The target is vanillate O-demethylase oxidoreductase from Enterobacterales.

Target sequence: MEEYRWSPSQFVFERFTPAAENNTAAKNAFYIELASSGQRLQVAADQTIAQVLQHAGVEVVLSCEQGMCGSCITGVLDGLPEHRDSVLTAEEKAGNDQITLCCSRAKSPLLVLDL

Starting binder: DNFFSFFFFLNNLELEKYSRKELKKMLYYFEKIYDYLKIIKKKLEIILKILQSMGSSSSYYQFIIKEIKKSINITKQTLWFIKRMIKRTEKALQ

Predicted structure:
């Protein structure tokens, strides 16, 4: 009896195992504000902060865009990040004063970024 | 890709493998880099303010303003990264 090993739906589920963070159906839109100008930009559920900044012509450092290198770490002056990176330590994440633009989101409706 | 190589290298340094003398030297240079970047940021912000006060709609001036804003943002992100390296090096010296 081999059913415990494979089923077509189980394989599809495992193969399409959205990185759990790509369980993006649960992502909420939020806003970012640039501290330098007060400009606010909406981050839609299907966008990253980095993408929104690029589309708005706000140039920032981006490298791996997978949350592994730390090049996109940016200061958070207000709001609560939802951290999805593998670079910041648990202590740094708990401080809520930094965010990775390429993969992290917000628990609050607004993040004020040091940009 | 130079930024990726640099940040990736620094982020993955195994600070525990360095002697105390080496760590103190690294801390000294990280602190110097931090101070210089703060000065650079301040100067770029002053230049930006001056250019914006001129009110020119020239495409050349707008391009320069955009490039200075970009440089300020890169400097801010680098300052946050270097601050992390300073804290990590201080912790390794404890």
């Amino acid at each position: 009896m081999e059913e415990y090993r494979w089923s077509p739906s189980q394989f599809v589920f495992e193969r399409f195992t959205p990185a759990a963070e790509n369980n993006t159906a649960a992502k909420n839109a939020f806003y970012i504000e640039l501290a330098s100008s007060g400009q606010r930009l909406q981050v839609a559920a299907d966008q990253t902060i980095a993408q929104v900044l690029q589309h708005a012509g706000v140039e920032v450092v981006l490298s791996c865009e997978q949350g592994m290198c730390g090049s996109c770490i940016t200061g958070v002056l207000d709001g609560l990040p939802e951290h999805r990176d593998s670079v910041l330590t648990a202590e740094e994440k708990a401080g809520n004063d930094q965010i990775t633009l390429c993969c992290s989101r917000a628990k609050s409706p607004l993040l004020v970024l040091d940009l | 890709d130079n930024f990726f190589s640099f940040f990736f290298f620094l982020n993955n340094l195994e600070l525990e493998k360095y002697s105390r003398k080496e760590l103190k030297k690294m801390l000294y240079y990280f602190e110097k880099i931090y101070d210089y970047l703060k000065i650079i940021k301040k100067k770029l912000e002053i230049i930006l303010k001056i250019l914006q006060s001129m009110g020119s709609s020239s495409s050349y001036y707008q391009f320069i303003i955009k490039e200075i804003k970009k440089s300020i943002n890169i400097t801010k992100q680098t300052l946050w990264f270097i601050k992390r390296m300073i804290k990590r090096t201080e912790k390794a010296l404890q």

All structures and binding outcomes here are computational predictions, and none has been measured.

Q: Should the binder mutant Asn11Val/Ile74Ala/Lys76His/Phe81Met be considered a downgrade from the starting design?

A: Yes, a large predicted downgrade. Val11 gains contact with target Val87, and Met81 still rests on target Gly70, but the binder's third helix gives up a lot. Ala74 hardly reaches target Val61, and His76 trades a salt bridge to target Asp114 for a backbone hydrogen bond. Binder Lys70 also loses its salt bridge to target Glu59. These losses probably outweigh the gains.

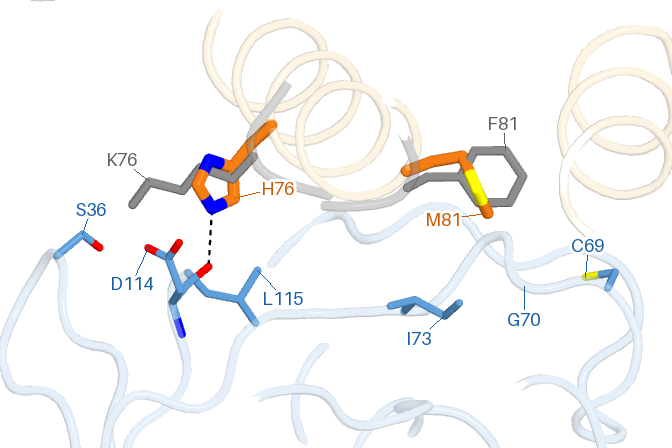
Lys76His and Phe81Met near target Gly70, Asp114 and Leu115, with old side chains in gray, new ones in orange and target residues in blue. In every panel, a dashed line is a polar contact in that particular model; a bond that most other predictions lack is treated as absent in the text.

Q: True or false: Phe7Tyr/Lys70Arg/Arg84Leu would boost affinity for the target.

A: True, predicted affinity goes up. In the first helix, Tyr7 extends the old contact with target Ser71 to Cys69 and Gly70. Arg70 stays against target Glu59. Leu84 gives up arginine's polar bonds but keeps its packing against target Leu88 and Glu92, while binder Arg88 gains a hydrogen bond to the target's Val87 backbone. Leucine may suit this partly greasy spot, though no replacement can be credited alone. This becomes the working design.

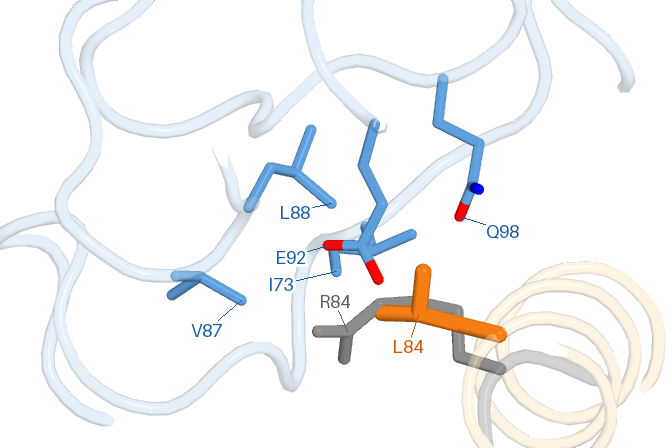
Arg84Leu beside target Ile73, Val87, Leu88, Glu92 and Gln98.

Q: Would swapping the working design for Tyr7Lys/Arg88His/Lys91Gly improve our hit?

A: No, it is a major predicted setback, with no reliable bound structure. The mutant removes the Tyr7 ring and two positive charges, Arg88 and Lys91, that paired with target Glu92 and Glu91. Glycine may also loosen the helix.

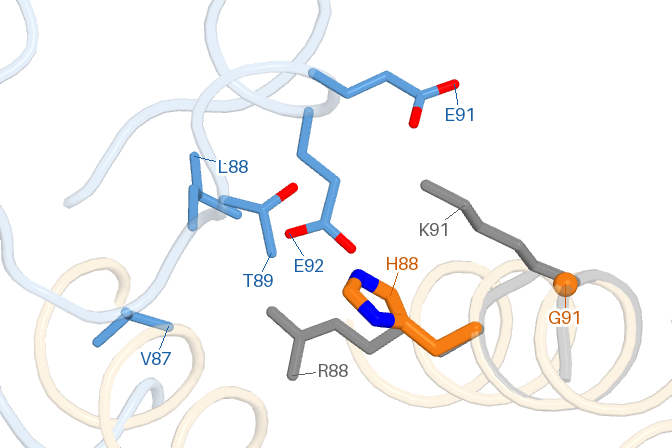
Arg88His and Lys91Gly, overlaid on the earlier pose near target Val87, Glu91 and Glu92.

Q: Which way does affinity move with Lys66Arg/Ile68Thr/Glu90Gln?

A: It is predicted to stay put. Arg66 does not maintain lysine's salt bridge to target Glu59, apparently at little cost, and binder positions 68 and 90 have no lasting target contact before or after. The working design stands.

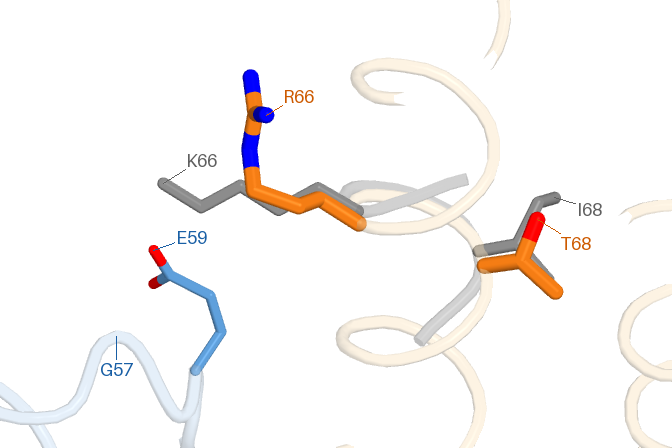
Lys66Arg and Ile68Thr with target Gly57 and Glu59.

Q: Is Phe4Arg/Lys87Leu/Arg88Glu/Lys91Ala a step down from the working design?

A: Yes, a steep one in the prediction, which finds no convincing way to dock it. The Phe4 ring lay against target Cys64 and Cys69, while binder residues 87, 88 and 91 paired with target Asp97, Glu92 and Glu91. Stripping those positive charges and adding a negative one plausibly turns attraction into repulsion.

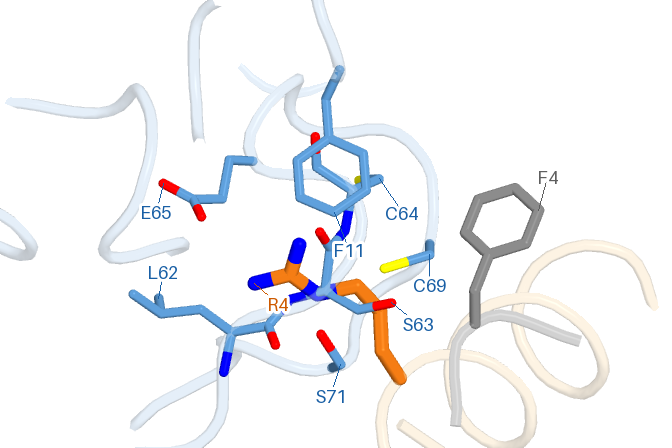
Phe4Arg, superimposed on the earlier pose near target Ser63, Cys64 and Cys69.

Q: True or false: Lys66Leu/Trp80Gly/Leu84Ile would strengthen binding.

A: False, modelled affinity falls sharply. Trp80 covered target Gly75, Asp97 and Gln98 and hydrogen-bonded to Asp114, whereas glycine only grazes Gln98. Ile84 shifts from target Leu88 and Glu92 to Ile73 and Gln98, and Leu66 cannot pair with target Glu59. Losing the broad tryptophan ring is the likeliest cause.

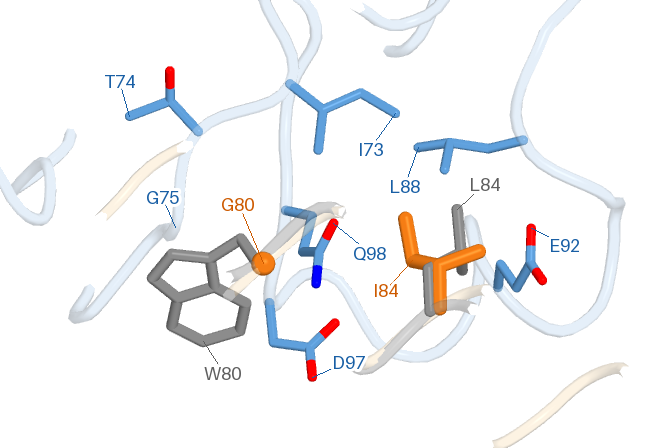
Trp80Gly and Leu84Ile among target Ile73, Gly75, Leu88, Glu92, Asp97 and Gln98.

Q: Would switching to Lys25Ser/Lys66Arg/Ser71Asp/Lys87Arg give us a better binder?

A: Yes, a predicted improvement. Arg87 keeps lysine's salt bridge to target Asp97, and its broader charged tip may suit that carboxylate. Binder positions 25 and 71 make no regular target contact, and Arg66 again lets go of target Glu59, so the contacts do not clearly explain the gain. All four replacements join the working design.

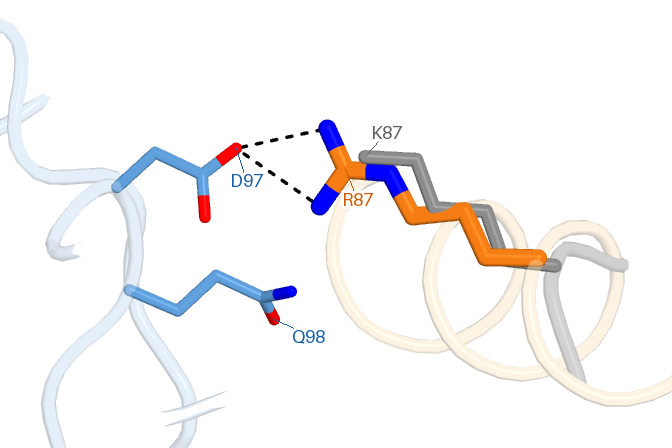
Lys87Arg next to target Asp97 and Gln98.

Q: Where does affinity go with Asn11Val/Ser56Asp/Ile68Thr?

A: Upward, according to the model. Asn11 only brushed the target, while valine settles against target Cys69 and Val87, a sensible nonpolar match. Asp56, in a binder loop, and Thr68 form no lasting contacts. Val11 is the visible change, but it also appeared in the first mutant, so it guarantees nothing by itself. All three are carried forward.

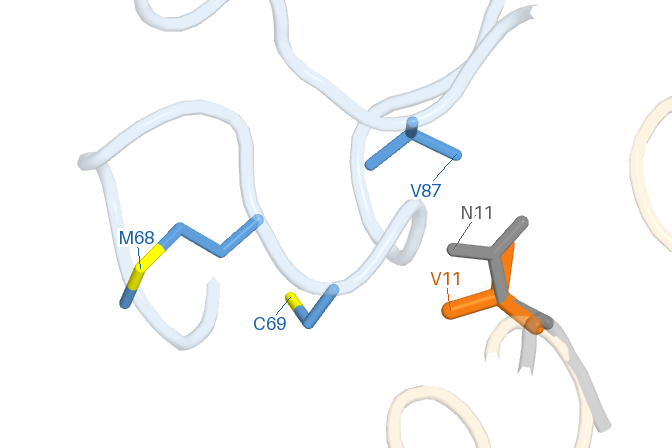
Asn11Val facing target Met68, Cys69 and Val87.

Q: Should we count Asn12Ala/Glu67Tyr/Arg87Tyr as a downgrade?

A: Yes, a severe predicted downgrade, with no trustworthy complex. Asn12 had no firm contact, and removing Glu67 should, if anything, ease repulsion from target Glu59. That casts suspicion on Tyr87, which cannot reproduce arginine's salt bridge to target Asp97.

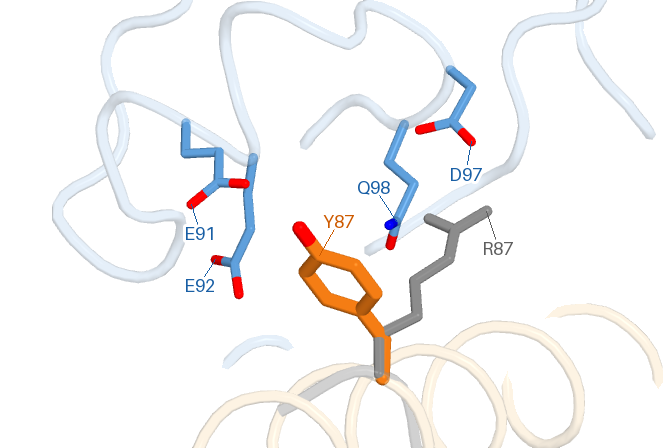
Arg87Tyr, placed on the earlier pose near target Glu92, Asp97 and Gln98.

Q: True or false: Val11Thr/Gln77Val/Arg88His/Lys91His would raise affinity.

A: False, computed affinity drops steeply and the binding mode becomes uncertain. Gln77 hydrogen-bonded to target Thr74 and the Val61 backbone, which a valine side chain cannot do. The histidines are mostly uncharged at neutral pH, making them poor partners for target Glu91 and Glu92, and Thr11 adds polarity to a nonpolar contact. Any of these could contribute.

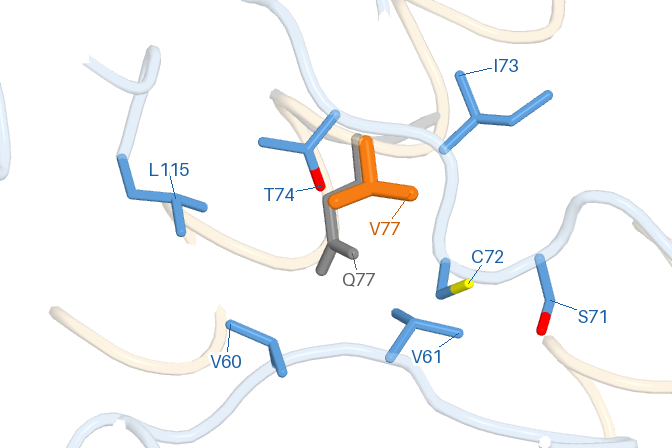
Gln77Val, overlaid on the earlier pose near target Val60, Val61 and Thr74.

Q: Would adopting Phe6Ile/Val11Ala/Glu16Lys/Ser57Asp improve on the working design?

A: No, the predicted change is lateral, and it is not kept. Ala11 scarcely reaches target Cys69 and Val87, while binder Phe8 picks up target Met68, perhaps compensating. The other three positions have no stable contact. Valine's packing at position 11 appears dispensable here.

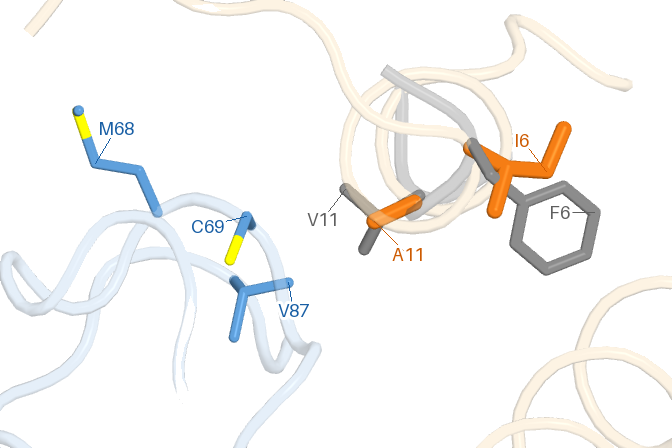
Val11Ala and Phe6Ile with target Met68, Cys69 and Val87.

Q: In which direction does Asp1Gln/Asn12Trp/Gln77Phe push affinity?

A: Far downward in the prediction, with no dependable docked arrangement. Binder positions 1 and 12 had little to do with the target, whereas Gln77 both packed and hydrogen-bonded. Phenylalanine, like valine, cannot supply those bonds, which suggests that they matter, although the bulky Trp12 may also interfere.

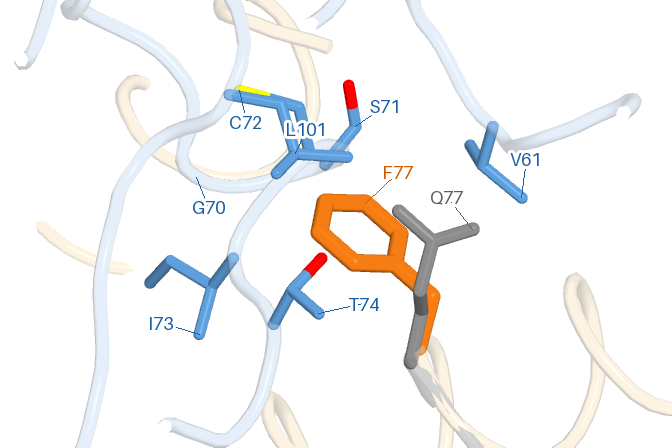
Gln77Phe, superimposed on the earlier pose near target Val61, Ser71 and Thr74.

Q: Does Asp1Asn/Phe3Pro/Val11Ala/Glu67Lys amount to a downgrade?

A: No, it is computed to be essentially a sideways move. Binder positions 1 and 3 lose only glancing contacts with target Ser63, and Ala11 again thins the packing on target Cys69 and Val87. Lys67 removes a negative charge near target Glu59 but forms no lasting bridge. The working design is unchanged.

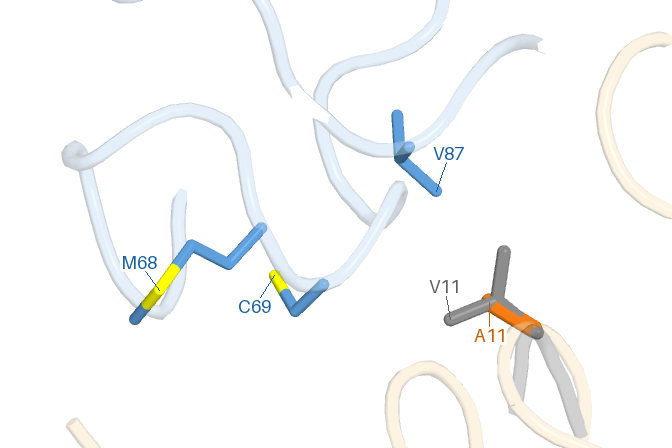
Val11Ala opposite target Met68, Cys69 and Val87.

Q: True or false: Phe4Tyr/Arg66Gln/Arg88Lys would tighten binding.

A: False, predicted binding is much weaker, and the binder shifts on the target. Tyr4 loses phenylalanine's packing on target Cys64 and Cys69, perhaps because the hydroxyl does not fit. Gln66 drops the salt bridge to target Glu59 that Arg66 makes in the current working design. Lys88 keeps its charge yet holds neither target Glu92 nor the Val87 backbone. Binder Arg87 takes over those partners, apparently without making up the loss.

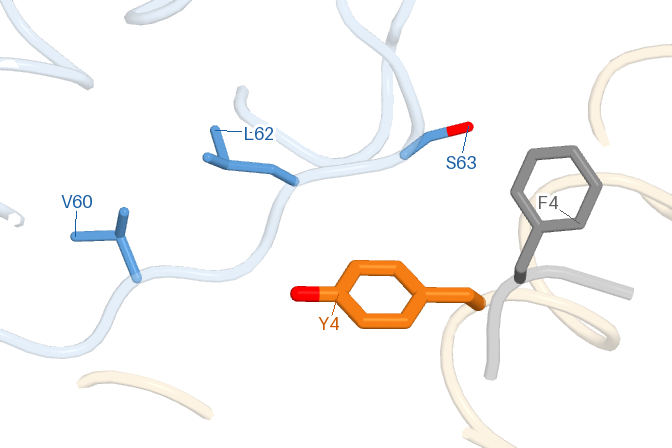
Phe4Tyr near target Val60, Leu62 and Ser63, with the old binder overlaid on the new pose.

Q: Would trading the working design for Tyr7Phe/Arg70Glu/Arg88Gln help our hit?

A: No, the model sees a large setback and cannot place the binder with confidence. Glu70 puts a negative charge where arginine paired with target Glu59, and Gln88 cannot form a salt bridge to target Glu92. These seem likelier causes than Phe7, which contacted the target in the starting design.

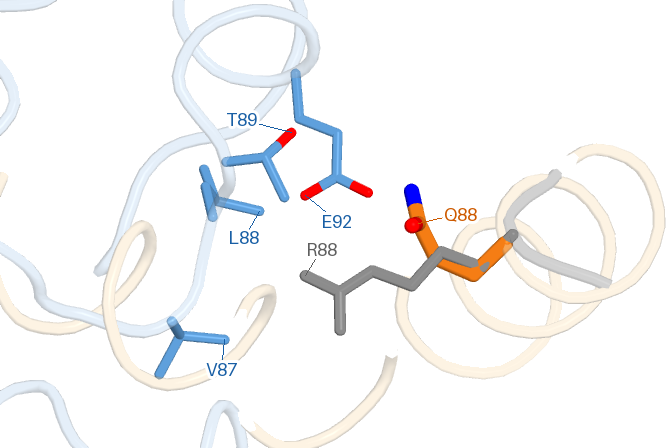
Arg88Gln, placed on the earlier pose near target Val87, Leu88 and Glu92.

Q: How does affinity respond to Phe4His/Phe8Met/Tyr29Ile?

A: It is expected to hold level, so the working design stays. His4 preserves the packing on target Cys64 and Cys69 and hydrogen-bonds to Ser63, suggesting that a compact ring is enough. Met8 covers target Cys69 as phenylalanine did, and position 29, in the binder's second helix, has no regular target contact.

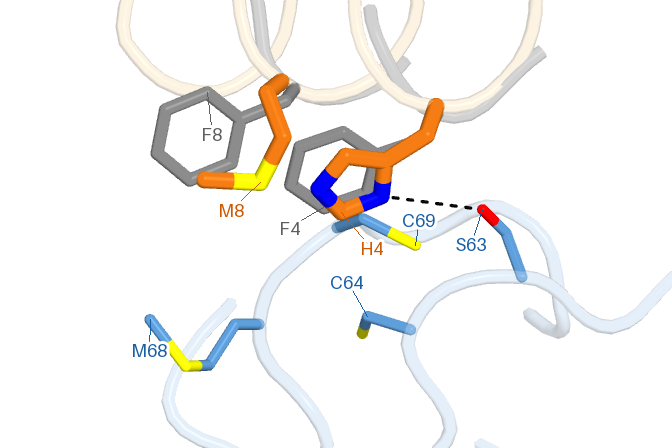
Phe4His and Phe8Met against target Ser63, Cys64, Met68 and Cys69.

Q: Should Arg66Lys/Glu67Lys/Ile74Leu be rated below the working design?

A: No, the two are predicted to be about equal. Lys66 keeps the salt bridge to target Glu59, Lys67 removes the nearby like charge, and Leu74 touches target Val60 as well as Val61. These favorable-looking changes bring no clear gain and are not carried forward.

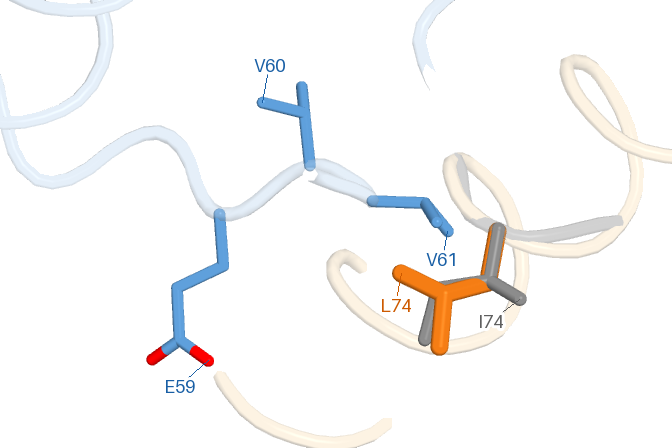
Ile74Leu alongside target Glu59, Val60 and Val61.

Q: True or false: Val11Ala/Glu67Gln/Leu84Gln would increase affinity.

A: False, predicted affinity plunges, and no credible complex emerges. Ala11 and the loss of Glu67 were tolerated before, which points to Gln84. It may pack less well than leucine against target Leu88 and Glu92, without offering the salt bridge of the original arginine.

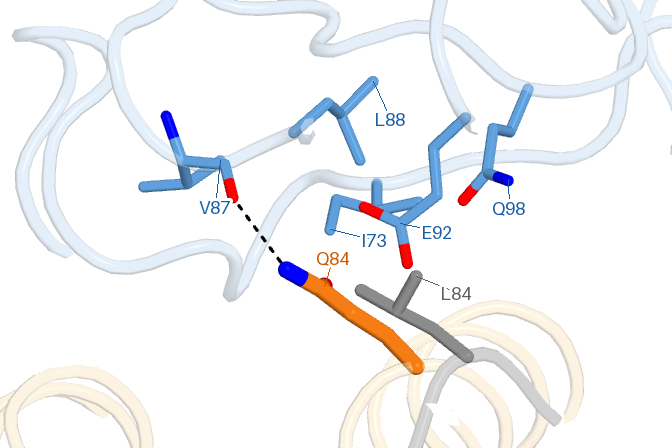
Leu84Gln amid target Ile73, Val87, Leu88, Glu92 and Gln98.

The best design overall is the one completed by Asn11Val/Ser56Asp/Ile68Thr, which also carries Phe7Tyr/Lys70Arg/Arg84Leu and Lys25Ser/Lys66Arg/Ser71Asp/Lys87Arg. It is predicted to bind far better than the start, with a confidently modelled interface.

Final binder: DNFFSFYFFLVNLELEKYSRKELKSMLYYFEKIYDYLKIIKKKLEIILKILQSMGDSSSYYQFIIRETKRDINITKQTLWFIKLMIRRTEKALQ

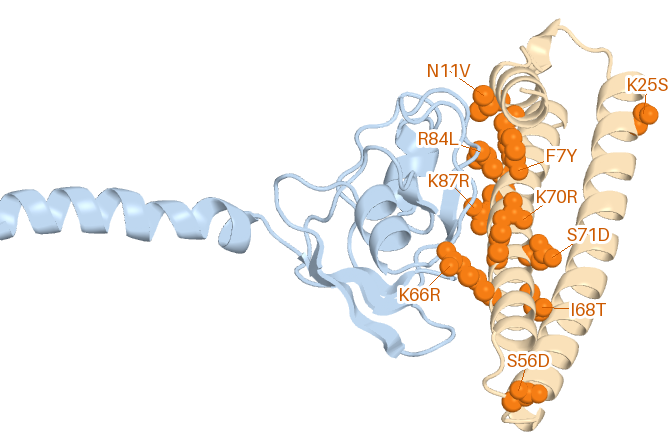
The final complex, with the target pale blue, the binder pale orange and side chains that differ from the start shown as orange spheres.

Because the replacements came in groups, what this target wants at each position remains an inference. On the binder's first helix, the predictions favor mostly nonpolar cover around target Cys69: phenylalanine or histidine at 4, tyrosine at 7, phenylalanine or methionine at 8, and valine or alanine at 11. Along the third helix, they favor isoleucine or leucine at 74, hydrogen-bonding Gln77, the broad ring of Trp80, and Leu84.

Around that core, they favor positive side chains facing the target's acids: binder 66 and 70 for Glu59, 76 for Asp114, 87 for Asp97, 88 for Glu92 and 91 for Glu91. Arginine looks especially valuable at 88, since every mutant replacing it, even with lysine, is predicted to bind far worse. The changes to avoid are neutralizing or reversing the charges at binder 70, 87, 88 and 91, making 77 nonpolar, shrinking 80, and placing glutamine at 84 or tyrosine or arginine at 4.